# Mutating a nanobody against RsmD

The target is the 16S rRNA (guanine(966)-N(2))-methyltransferase RsmD from Alphaproteobacteria.

Target sequence: MEFIYKEYRWIVIRISGGKHRRKYIHTPHGFNTRPTSSRLRESIFNILLHSKHLPKSFINMEVIDIFAGSGALGLESLSRGCKYCTFIDYSPEAIETITKNIQILKEEKNTNIIKSDALNPINSKNKYDLCFFDPPYDIKNFSTILEKWIKSNLMKEHTLYVYEKHKNSPLKLDKNIEVIEKKEQGISEIVILKKY

Starting nanobody, numbered sequentially along its chain: DVQLVESGGGLVQPGGSLRLSCAASGRTSSTYFMGWFRQAPGKEREFIGAIFLVFGATYYAVSEKGRFTISRDNSKNTLYLQMNSLRPEDTAVYYCAAQGDVYDPGEAENYDYWGQGTLVTVSS

Predicted starting complex, target first:
Amino acid sequence: MEFIYKEYRWIVIRISGGKHRRKYIHTPHGFNTRPTSSRLRESIFNILLHSKHLPKSFINMEVIDIFAGSGALGLESLSRGCKYCTFIDYSPEAIETITKNIQILKEEKNTNIIKSDALNPINSKNKYDLCFFDPPYDIKNFSTILEKWIKSNLMKEHTLYVYEKHKNSPLKLDKNIEVIEKKEQGISEIVILKKY
Amino acid sequence: DVQLVESGGGLVQPGGSLRLSCAASGRTSSTYFMGWFRQAPGKEREFIGAIFLVFGATYYAVSEKGRFTISRDNSKNTLYLQMNSLRPEDTAVYYCAAQGDVYDPGEAENYDYWGQGTLVTVSS
Repeated sequence: MEFIYKEYRWIVIRISGGKHRRKYIHTPHGFNTRPTSSRLRESIFNILLHSKHLPKSFINMEVIDIFAGSGALGLESLSRGCKYCTFIDYSPEAIETITKNIQILKEEKNTNIIKSDALNPINSKNKYDLCFFDPPYDIKNFSTILEKWIKSNLMKEHTLYVYEKHKNSPLKLDKNIEVIEKKEQGISEIVILKKY
Repeated sequence: DVQLVESGGGLVQPGGSLRLSCAASGRTSSTYFMGWFRQAPGKEREFIGAIFLVFGATYYAVSEKGRFTISRDNSKNTLYLQMNSLRPEDTAVYYCAAQGDVYDPGEAENYDYWGQGTLVTVSS
């Protein structure tokens, strides 16, 4: 691990906890994934496990990973005991990578992949307990997109929203959307939201 | 089950080259990492490198100095180790290994299937 990690640390992503802990999955951006992405993912899950606003565990949670990329956030949730994860991405490369990562972890029966640009909520009968938003930093006015998702029929009253953004990007939200937690990690900022 | 058979070992002069082969058979669709290890007399088994079969990505021990290259032939289910600029300290039994999961490829304990090894002797 240590010696390979220095030579090839940007090729794969390691699951950090749960039933798939220490297993490797692939990134859709080839072999140039930074260590800060892994540390950011660990920070997200540490916050979720220790926040008093969280459900008691991930068990039985329905999860949606919006702008899923490699699927790392959704797959980490499955590893930690969530019931089901829906992955949303537009890129053919991301869809192929997510599909292969699901196969590698043998999670086909606990997952769904939907090809969408995610600028508008998908049409689904499912309702979700936990939503990840990890958009590219270059999307303007993402607060508007985020609010469309939060107001959609895909959400429950207790749904938690995890938004990863550039720390300098503005966040302008409706008064009925509350920021529960905020944490900076390098150039990124993790924001956990809830609707009342 | 997966069976692994190494071949291509032998005696080679310092500075020479040698290509090892690892023929895989059985339920090879259930394997995700294949790797090369070696063990010199009186020493611990040493990781050389591995390939992540799903994406073809290769990994090498940090101590490996670019003299060895891992490749595969999917049509024959065969993994190769090309060794160049060989030195007497490369003398060892070379092992091919595979794991049915995607744990750290550098840790021998994560590999479920092992070949019997092929001896490489580098000597004048």

All structures and binding outcomes here are computed predictions, not laboratory measurements.

## CDR1 and the neighbouring loops

Does the binder hold the target more tightly after mutating serine 29 to phenylalanine and tyrosine 111 to tryptophan?

Prediction: Seemingly not; its grip loosens greatly. Neither original residue touches the target steadily, and the candidate has no reliable pose, so contacts do not explain the loss.

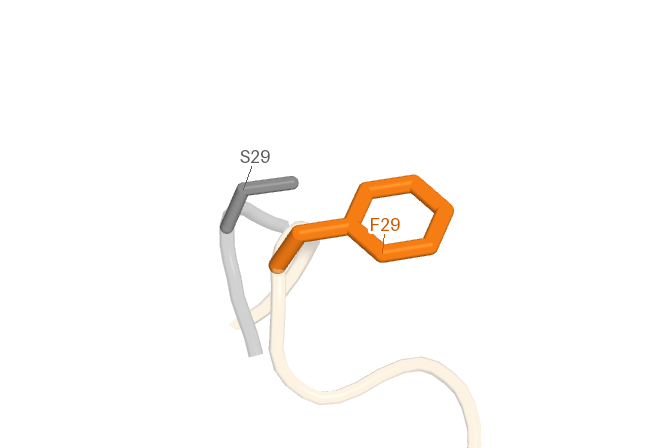
Serine 29 to phenylalanine, old side chain gray and new orange, with no target residue (blue in other close-ups) near enough to draw. The close-ups each come from a single predicted structure, whose polar contacts are dashed; some don't hold up in repeat predictions, and the text doesn't count them.

Does mutating threonine 31 to isoleucine and glycine 56 to aspartate hurt the nanobody's binding?

Prediction: No, it helps, and this candidate becomes the running best. Neither position makes steady contact before or after. The binder shifts on the target, so the benefit may be indirect.

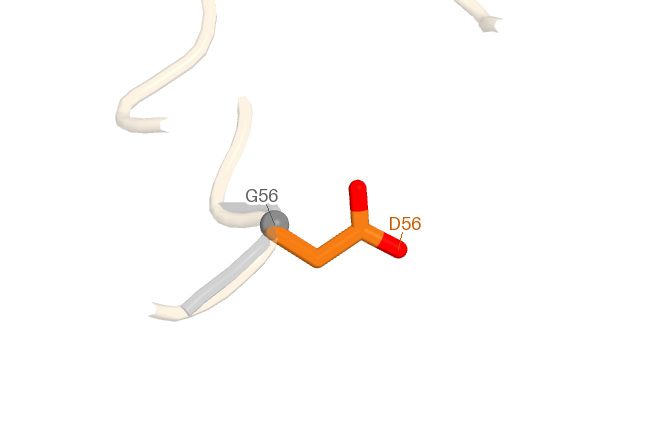
Glycine 56 to aspartate, with no target residue close enough to show.

Do the binder mutations tyrosine 32 to glycine, glycine 100 to glutamate and alanine 108 to proline make the association less stable?

Prediction: Yes, far less stable, with no dependable pose. Of the original residues, only Tyr32 has a steady contact, against target Ile104. Losing its ring may matter, as may restricting the CDR3 backbone by removing a glycine and adding a proline.

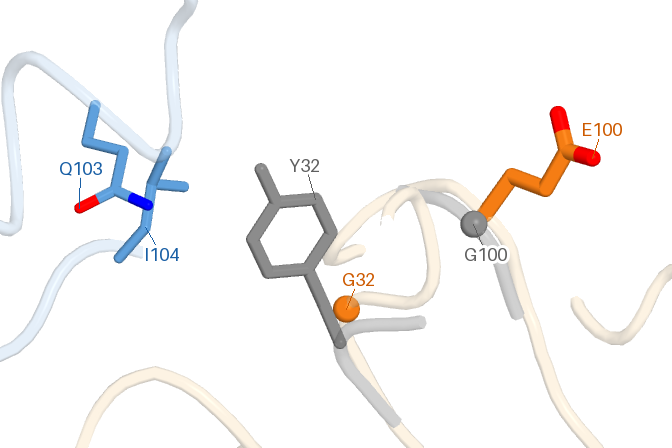
Tyrosine 32 to glycine and glycine 100 to glutamate, near target Gln103 and Ile104.

## CDR2 and the target's strands

Does the binder grip more tightly with phenylalanine 52 to isoleucine, alanine 57 to valine and tyrosine 59 to phenylalanine?

Prediction: Seemingly not; its hold is much weaker and its placement uncertain. In the running best, Phe52 lies against target His26 and Ile104, Ala57 against target Trp10, and Tyr59 against target Phe3, Tyr5 and Val12. All the replacements are hydrophobic, which suggests that hydrophobicity alone does not satisfy this surface.

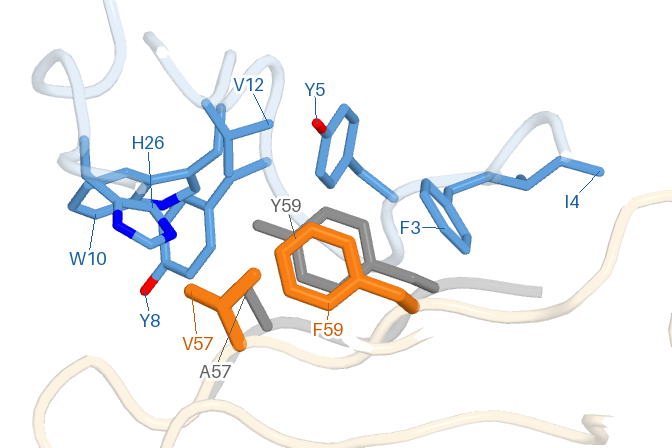
Tyrosine 59 to phenylalanine and alanine 57 to valine, with target Phe3, Tyr5, Trp10 and Val12.

Does mutating phenylalanine 33 to isoleucine, alanine 57 to serine and threonine 58 to proline hurt the nanobody's binding?

Prediction: No, it helps greatly, and all three join the running best. Binder Ser57 stays against target Trp10 and adds a hydrogen bond to target His26, which alanine's side chain cannot make. Binder Phe52 trades target Ile104 for Val12 and Tyr24, and binder Tyr32 gains target Lys106. Binder Ile33 and Pro58 make no steady contact but may shape the loops, so no single mutation earns the credit.

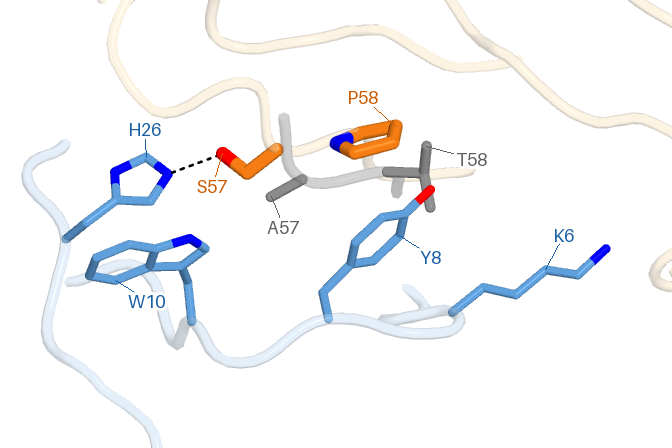
Alanine 57 to serine and threonine 58 to proline, beside target Lys6, Tyr8, Trp10 and His26.

Do the binder mutations valine 54 to alanine, tyrosine 59 to tryptophan and tyrosine 103 to proline destabilize the association?

Prediction: Yes, severely, and no clear pose emerges. Beforehand, binder Val54 meets target Lys100, Gln103 and Ile104, binder Tyr59 hydrogen-bonds to target His26, and binder Tyr103 rests on target Arg22 and Lys23. Alanine is smaller, tryptophan bulkier and proline not aromatic, so each could spoil the fit.

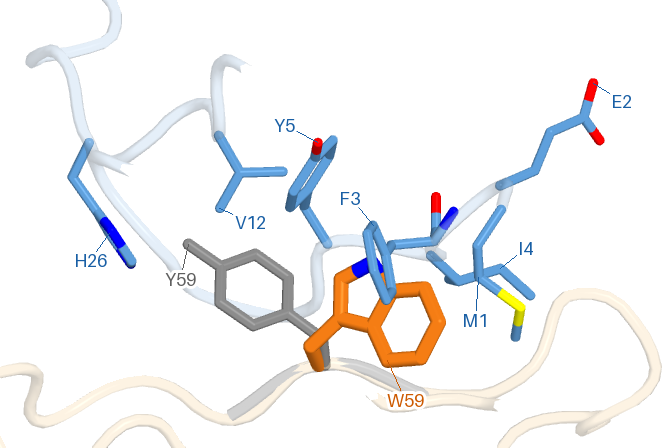
Tyrosine 59 to tryptophan, overlaid on the earlier design's pose, with target Phe3, Val12 and His26.

Does the binder hold on more tightly with tyrosine 59 to phenylalanine and aspartate 104 to valine?

Prediction: Seemingly not; its grip loosens sharply. Binder Val104 keeps the aspartate's contact with target Tyr24. Binder Phe59, lacking a hydroxyl, loses the hydrogen bond and leaves target Val12 and His26 for Tyr5. Binder Phe52, Phe55 and Ser57 also lose contacts, suggesting that the hydroxyl helps seat CDR2, although its effect is not isolated.

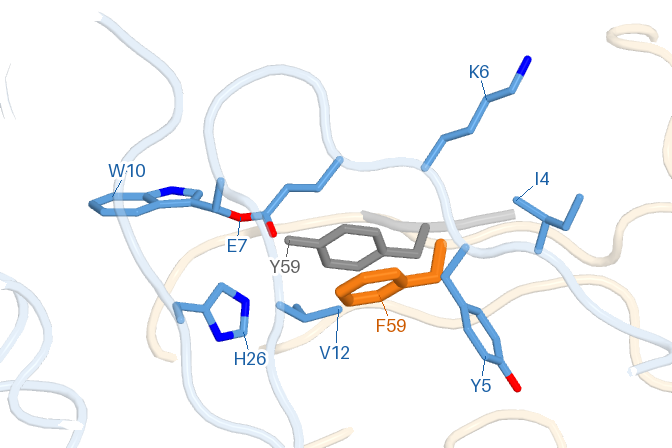
Tyrosine 59 to phenylalanine, among target Tyr5, Trp10, Val12 and His26.

## CDR3 and the target's basic patch

Does mutating proline 58 to leucine and tyrosine 103 to asparagine hurt the nanobody's binding?

Prediction: Yes, it hurts. Binder Leu58 gains contact with target Lys6, but binder Asn103 only grazes target Arg22, Lys23 and Tyr24. A small amide probably covers the long arginine and lysine side chains less well than a ring. Binder Phe55 and Tyr59 also lose packing against target Thr97 and His26, respectively.

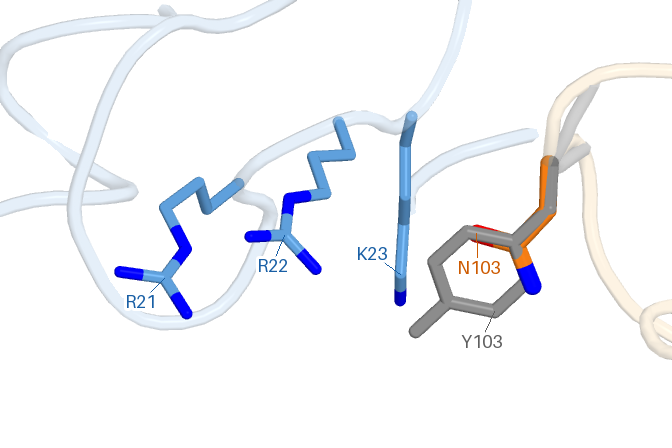
Tyrosine 103 to asparagine, beside target Arg21, Arg22 and Lys23.

Is the complex less stable with the binder mutations phenylalanine 52 to methionine, tyrosine 103 to histidine and proline 105 to alanine?

Prediction: Yes, much less, and the candidate cannot be placed reliably. Flexible methionine may poorly replace the ring lying on target Val12, Tyr24 and His26, while histidine offers target Arg22 and Lys23 less surface. Binder Pro105 has no steady contact but could stiffen CDR3.

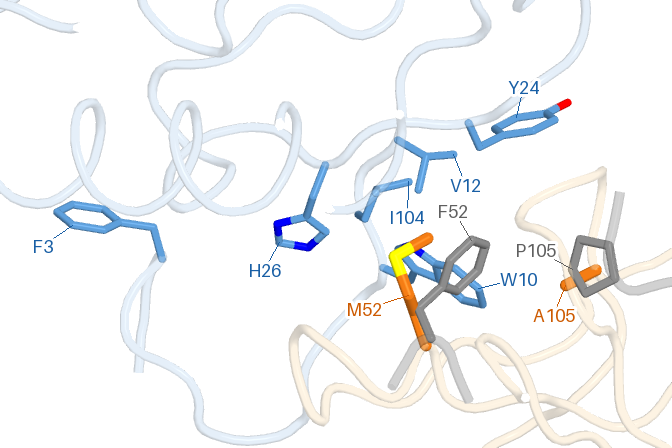
Phenylalanine 52 to methionine and proline 105 to alanine, with target Val12, Tyr24 and His26.

Does the binder's grip tighten with tyrosine 32 to leucine, aspartate 101 to threonine and glycine 106 to leucine?

Prediction: Seemingly not; it slackens greatly. Neutral threonine gives up binder Asp101's salt bridge to target Lys23. Binder Leu32 only brushes target Ile104, whereas tyrosine lies against both Ile104 and Lys106, and binder Tyr59 loses its packing with target His26. A new contact between binder Leu106 and target Ile4 apparently cannot compensate.

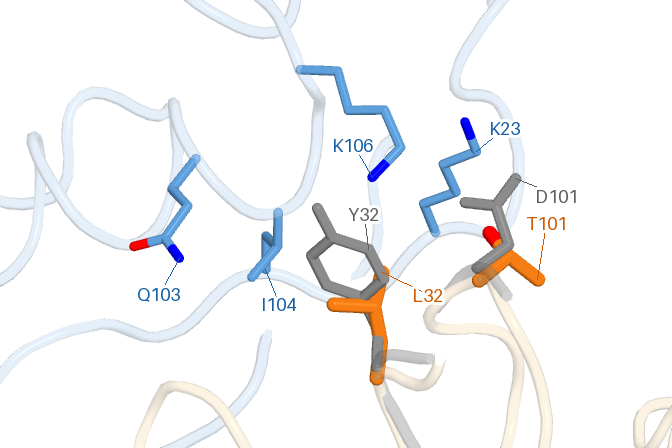
Tyrosine 32 to leucine and aspartate 101 to threonine, near target Lys23, Ile104 and Lys106.

## Around target His26 and the helix

Does mutating phenylalanine 52 to histidine, phenylalanine 55 to leucine and proline 105 to methionine hurt the nanobody's binding?

Prediction: Yes, badly, leaving no trustworthy pose. In the running best, Phe55 spans the target's strand residues Trp10 and His26 and helix residues Thr97, Lys100 and Asn101. Leucine may be too small to bridge them, and histidine too polar for binder position 52.

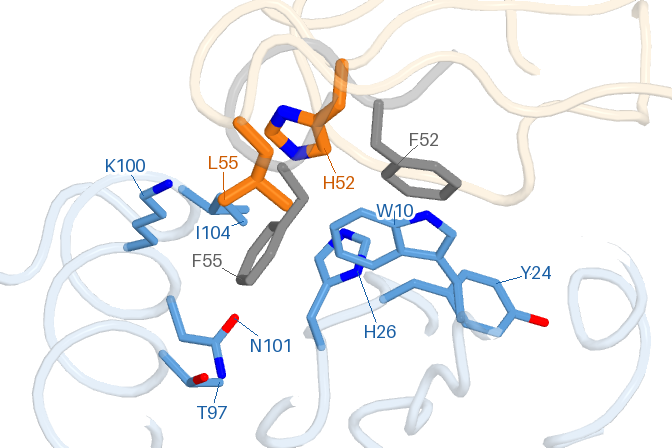
Phenylalanine 55 to leucine and phenylalanine 52 to histidine, with target Trp10, Tyr24, His26 and Lys100.

Do the binder mutations isoleucine 33 to tyrosine, serine 57 to alanine and proline 58 to threonine make the association less stable?

Prediction: Yes, far less stable. Binder Ala57 loses the hydrogen bond to target His26, although binder Tyr33 makes its own. Binder Phe52 slips from target Val12 and Tyr24 back to Ile104, and binder Tyr32 releases target Lys106. This near reversal of the earlier mutations suggests that the overall seating matters more than simply bonding to that histidine.

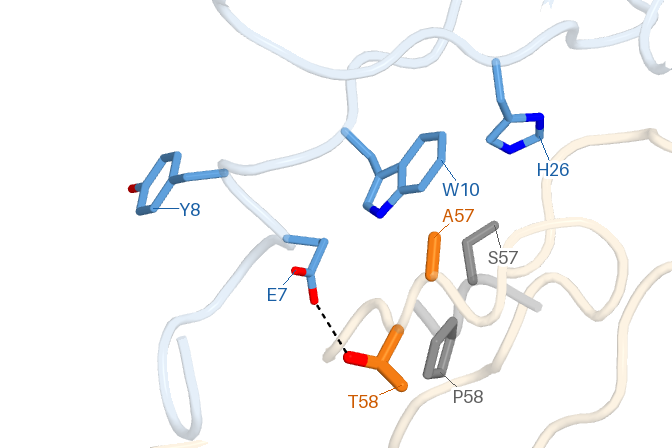
Serine 57 to alanine and proline 58 to threonine, beside target Glu7, Tyr8, Trp10 and His26.

Does the binder hold more firmly with phenylalanine 55 to leucine, valine 102 to isoleucine and glycine 106 to aspartate?

Prediction: Seemingly not; its hold is far looser, with no settled pose. Binder Phe55's bridging ring is again removed. Binder Val102 sits against target Lys23 and Ile104 and hydrogen-bonds backbone to backbone with target Tyr24, a pairing that the larger isoleucine might crowd. The three effects cannot be separated.

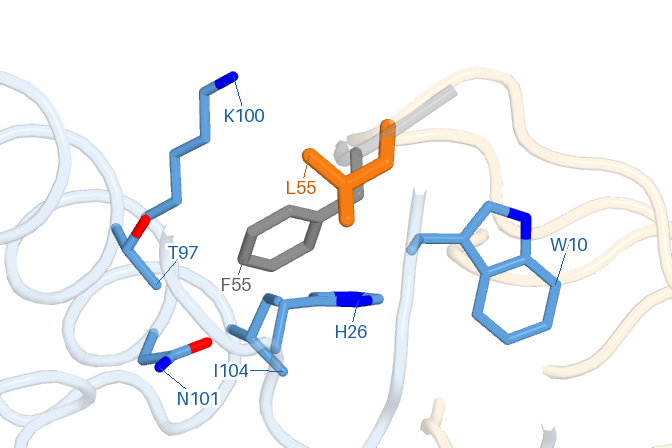
Phenylalanine 55 to leucine, among target Trp10, His26, Thr97, Lys100 and Asn101.

## Aromatic residues across the interface

Does mutating tyrosine 103 to glutamate and glycine 106 to threonine hurt the nanobody's binding?

Prediction: Yes, binding weakens. Despite its complementary charge, binder Glu103 only skims target Arg22 and Lys23, along with Tyr24. Binder Thr106 gains target Phe3, while binder Tyr59 loses packing with target His26. As with asparagine, the missing ring at position 103 is a plausible cause.

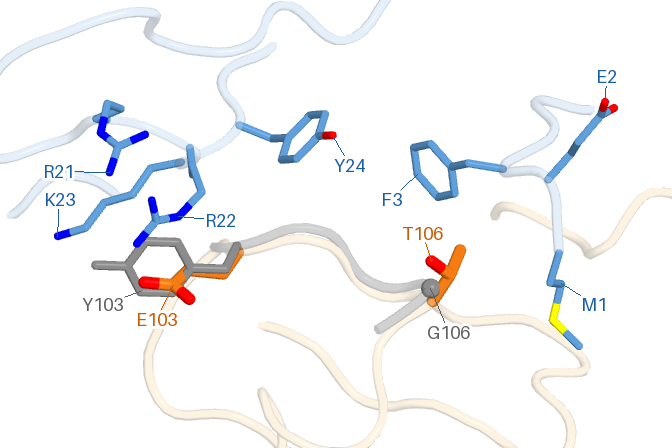
Tyrosine 103 to glutamate and glycine 106 to threonine, with target Phe3, Arg22, Lys23 and Tyr24.

Do the binder mutations tyrosine 32 to phenylalanine and phenylalanine 55 to threonine destabilize the complex?

Prediction: Yes, greatly. Binder Phe32 keeps target Ile104 and Lys106, so suspicion falls on the small Thr55, which no longer reaches target Thr97 and Asn101. Binder Ser57 also loses its hydrogen bond to target His26, though binder Val54 gains a backbone hydrogen bond to target Lys100.

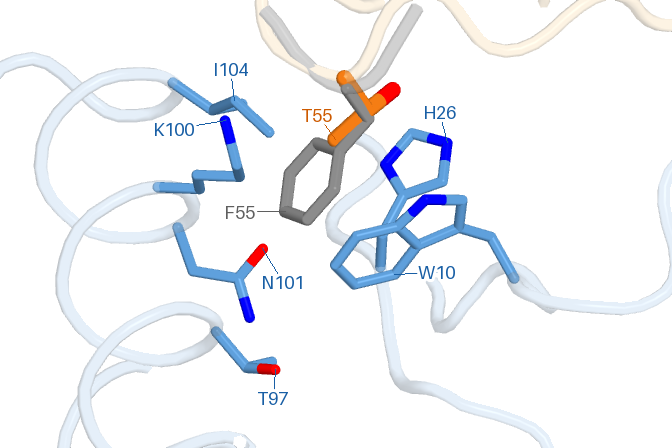
Phenylalanine 55 to threonine, among target Trp10, His26, Thr97, Lys100 and Asn101.

Does the binder grip more tightly with tyrosine 32 to alanine, phenylalanine 52 to methionine and tyrosine 59 to serine?

Prediction: Seemingly not; its grip is far weaker. Binder Ala32 has no steady contact, Met52 moves to target Trp10 and Ile104, and binder Ser59 touches target Trp10. The pose shifts, and the hydrogen bonds from binder positions 57 and 59 to target His26 disappear. Together, the rings probably hold the binder in register.

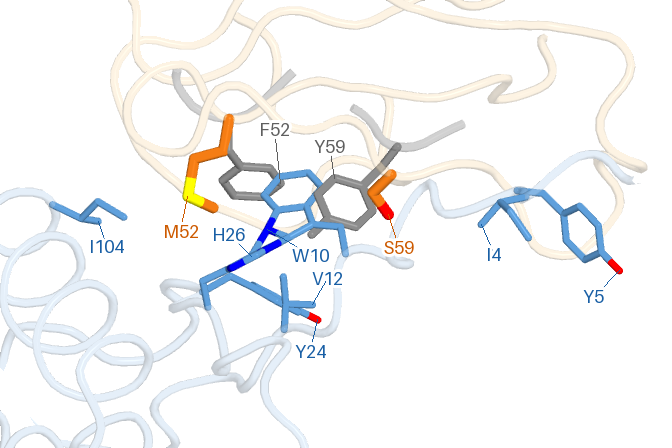
Tyrosine 59 to serine and phenylalanine 52 to methionine, with target Trp10, Val12, His26 and Ile104.

## The whole interface

The best design is the fifth candidate, predicted to bind far better than the start. It carries threonine 31 to isoleucine, phenylalanine 33 to isoleucine, glycine 56 to aspartate, alanine 57 to serine and threonine 58 to proline.

Final sequence: DVQLVESGGGLVQPGGSLRLSCAASGRTSSIYIMGWFRQAPGKEREFIGAIFLVFDSPYYAVSEKGRFTISRDNSKNTLYLQMNSLRPEDTAVYYCAAQGDVYDPGEAENYDYWGQGTLVTVSS

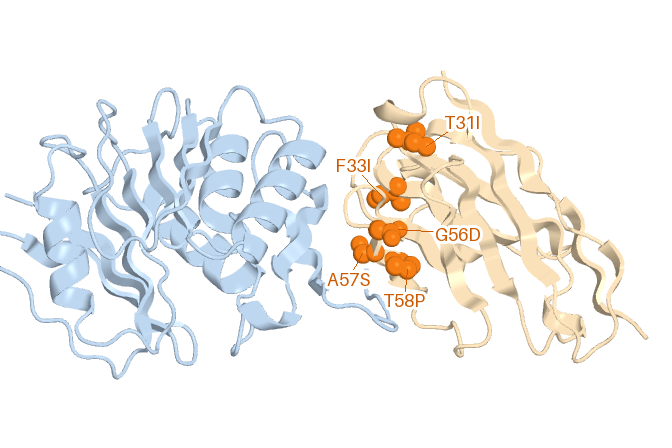
The final complex, target pale blue and binder pale orange, with side chains that differ from the start as orange spheres.

The predictions favor a CDR2 gathered around target His26. The binder's Phe52 lies on the strands, Phe55 bridges strands and helix, Val54 meets the helix, and the hydroxyl-bearing Ser57 and Tyr59 supply hydrogen bonds. Binder Ile31, Ile33, Asp56 and Pro58 accompany the gains without steady contact.

Elsewhere, they favor a ring at binder position 32 against target Ile104 and Lys106, an acid at 101 for target Lys23, valine at 102 with its backbone paired to target Tyr24, and tyrosine at 103 across target Arg22 and Lys23.

They disfavor replacing these rings with smaller side chains, removing the CDR2 hydroxyls, or trading the salt bridge and central packing for contacts near the target's N-terminus. Because every candidate combines mutations, each single-position preference remains an inference.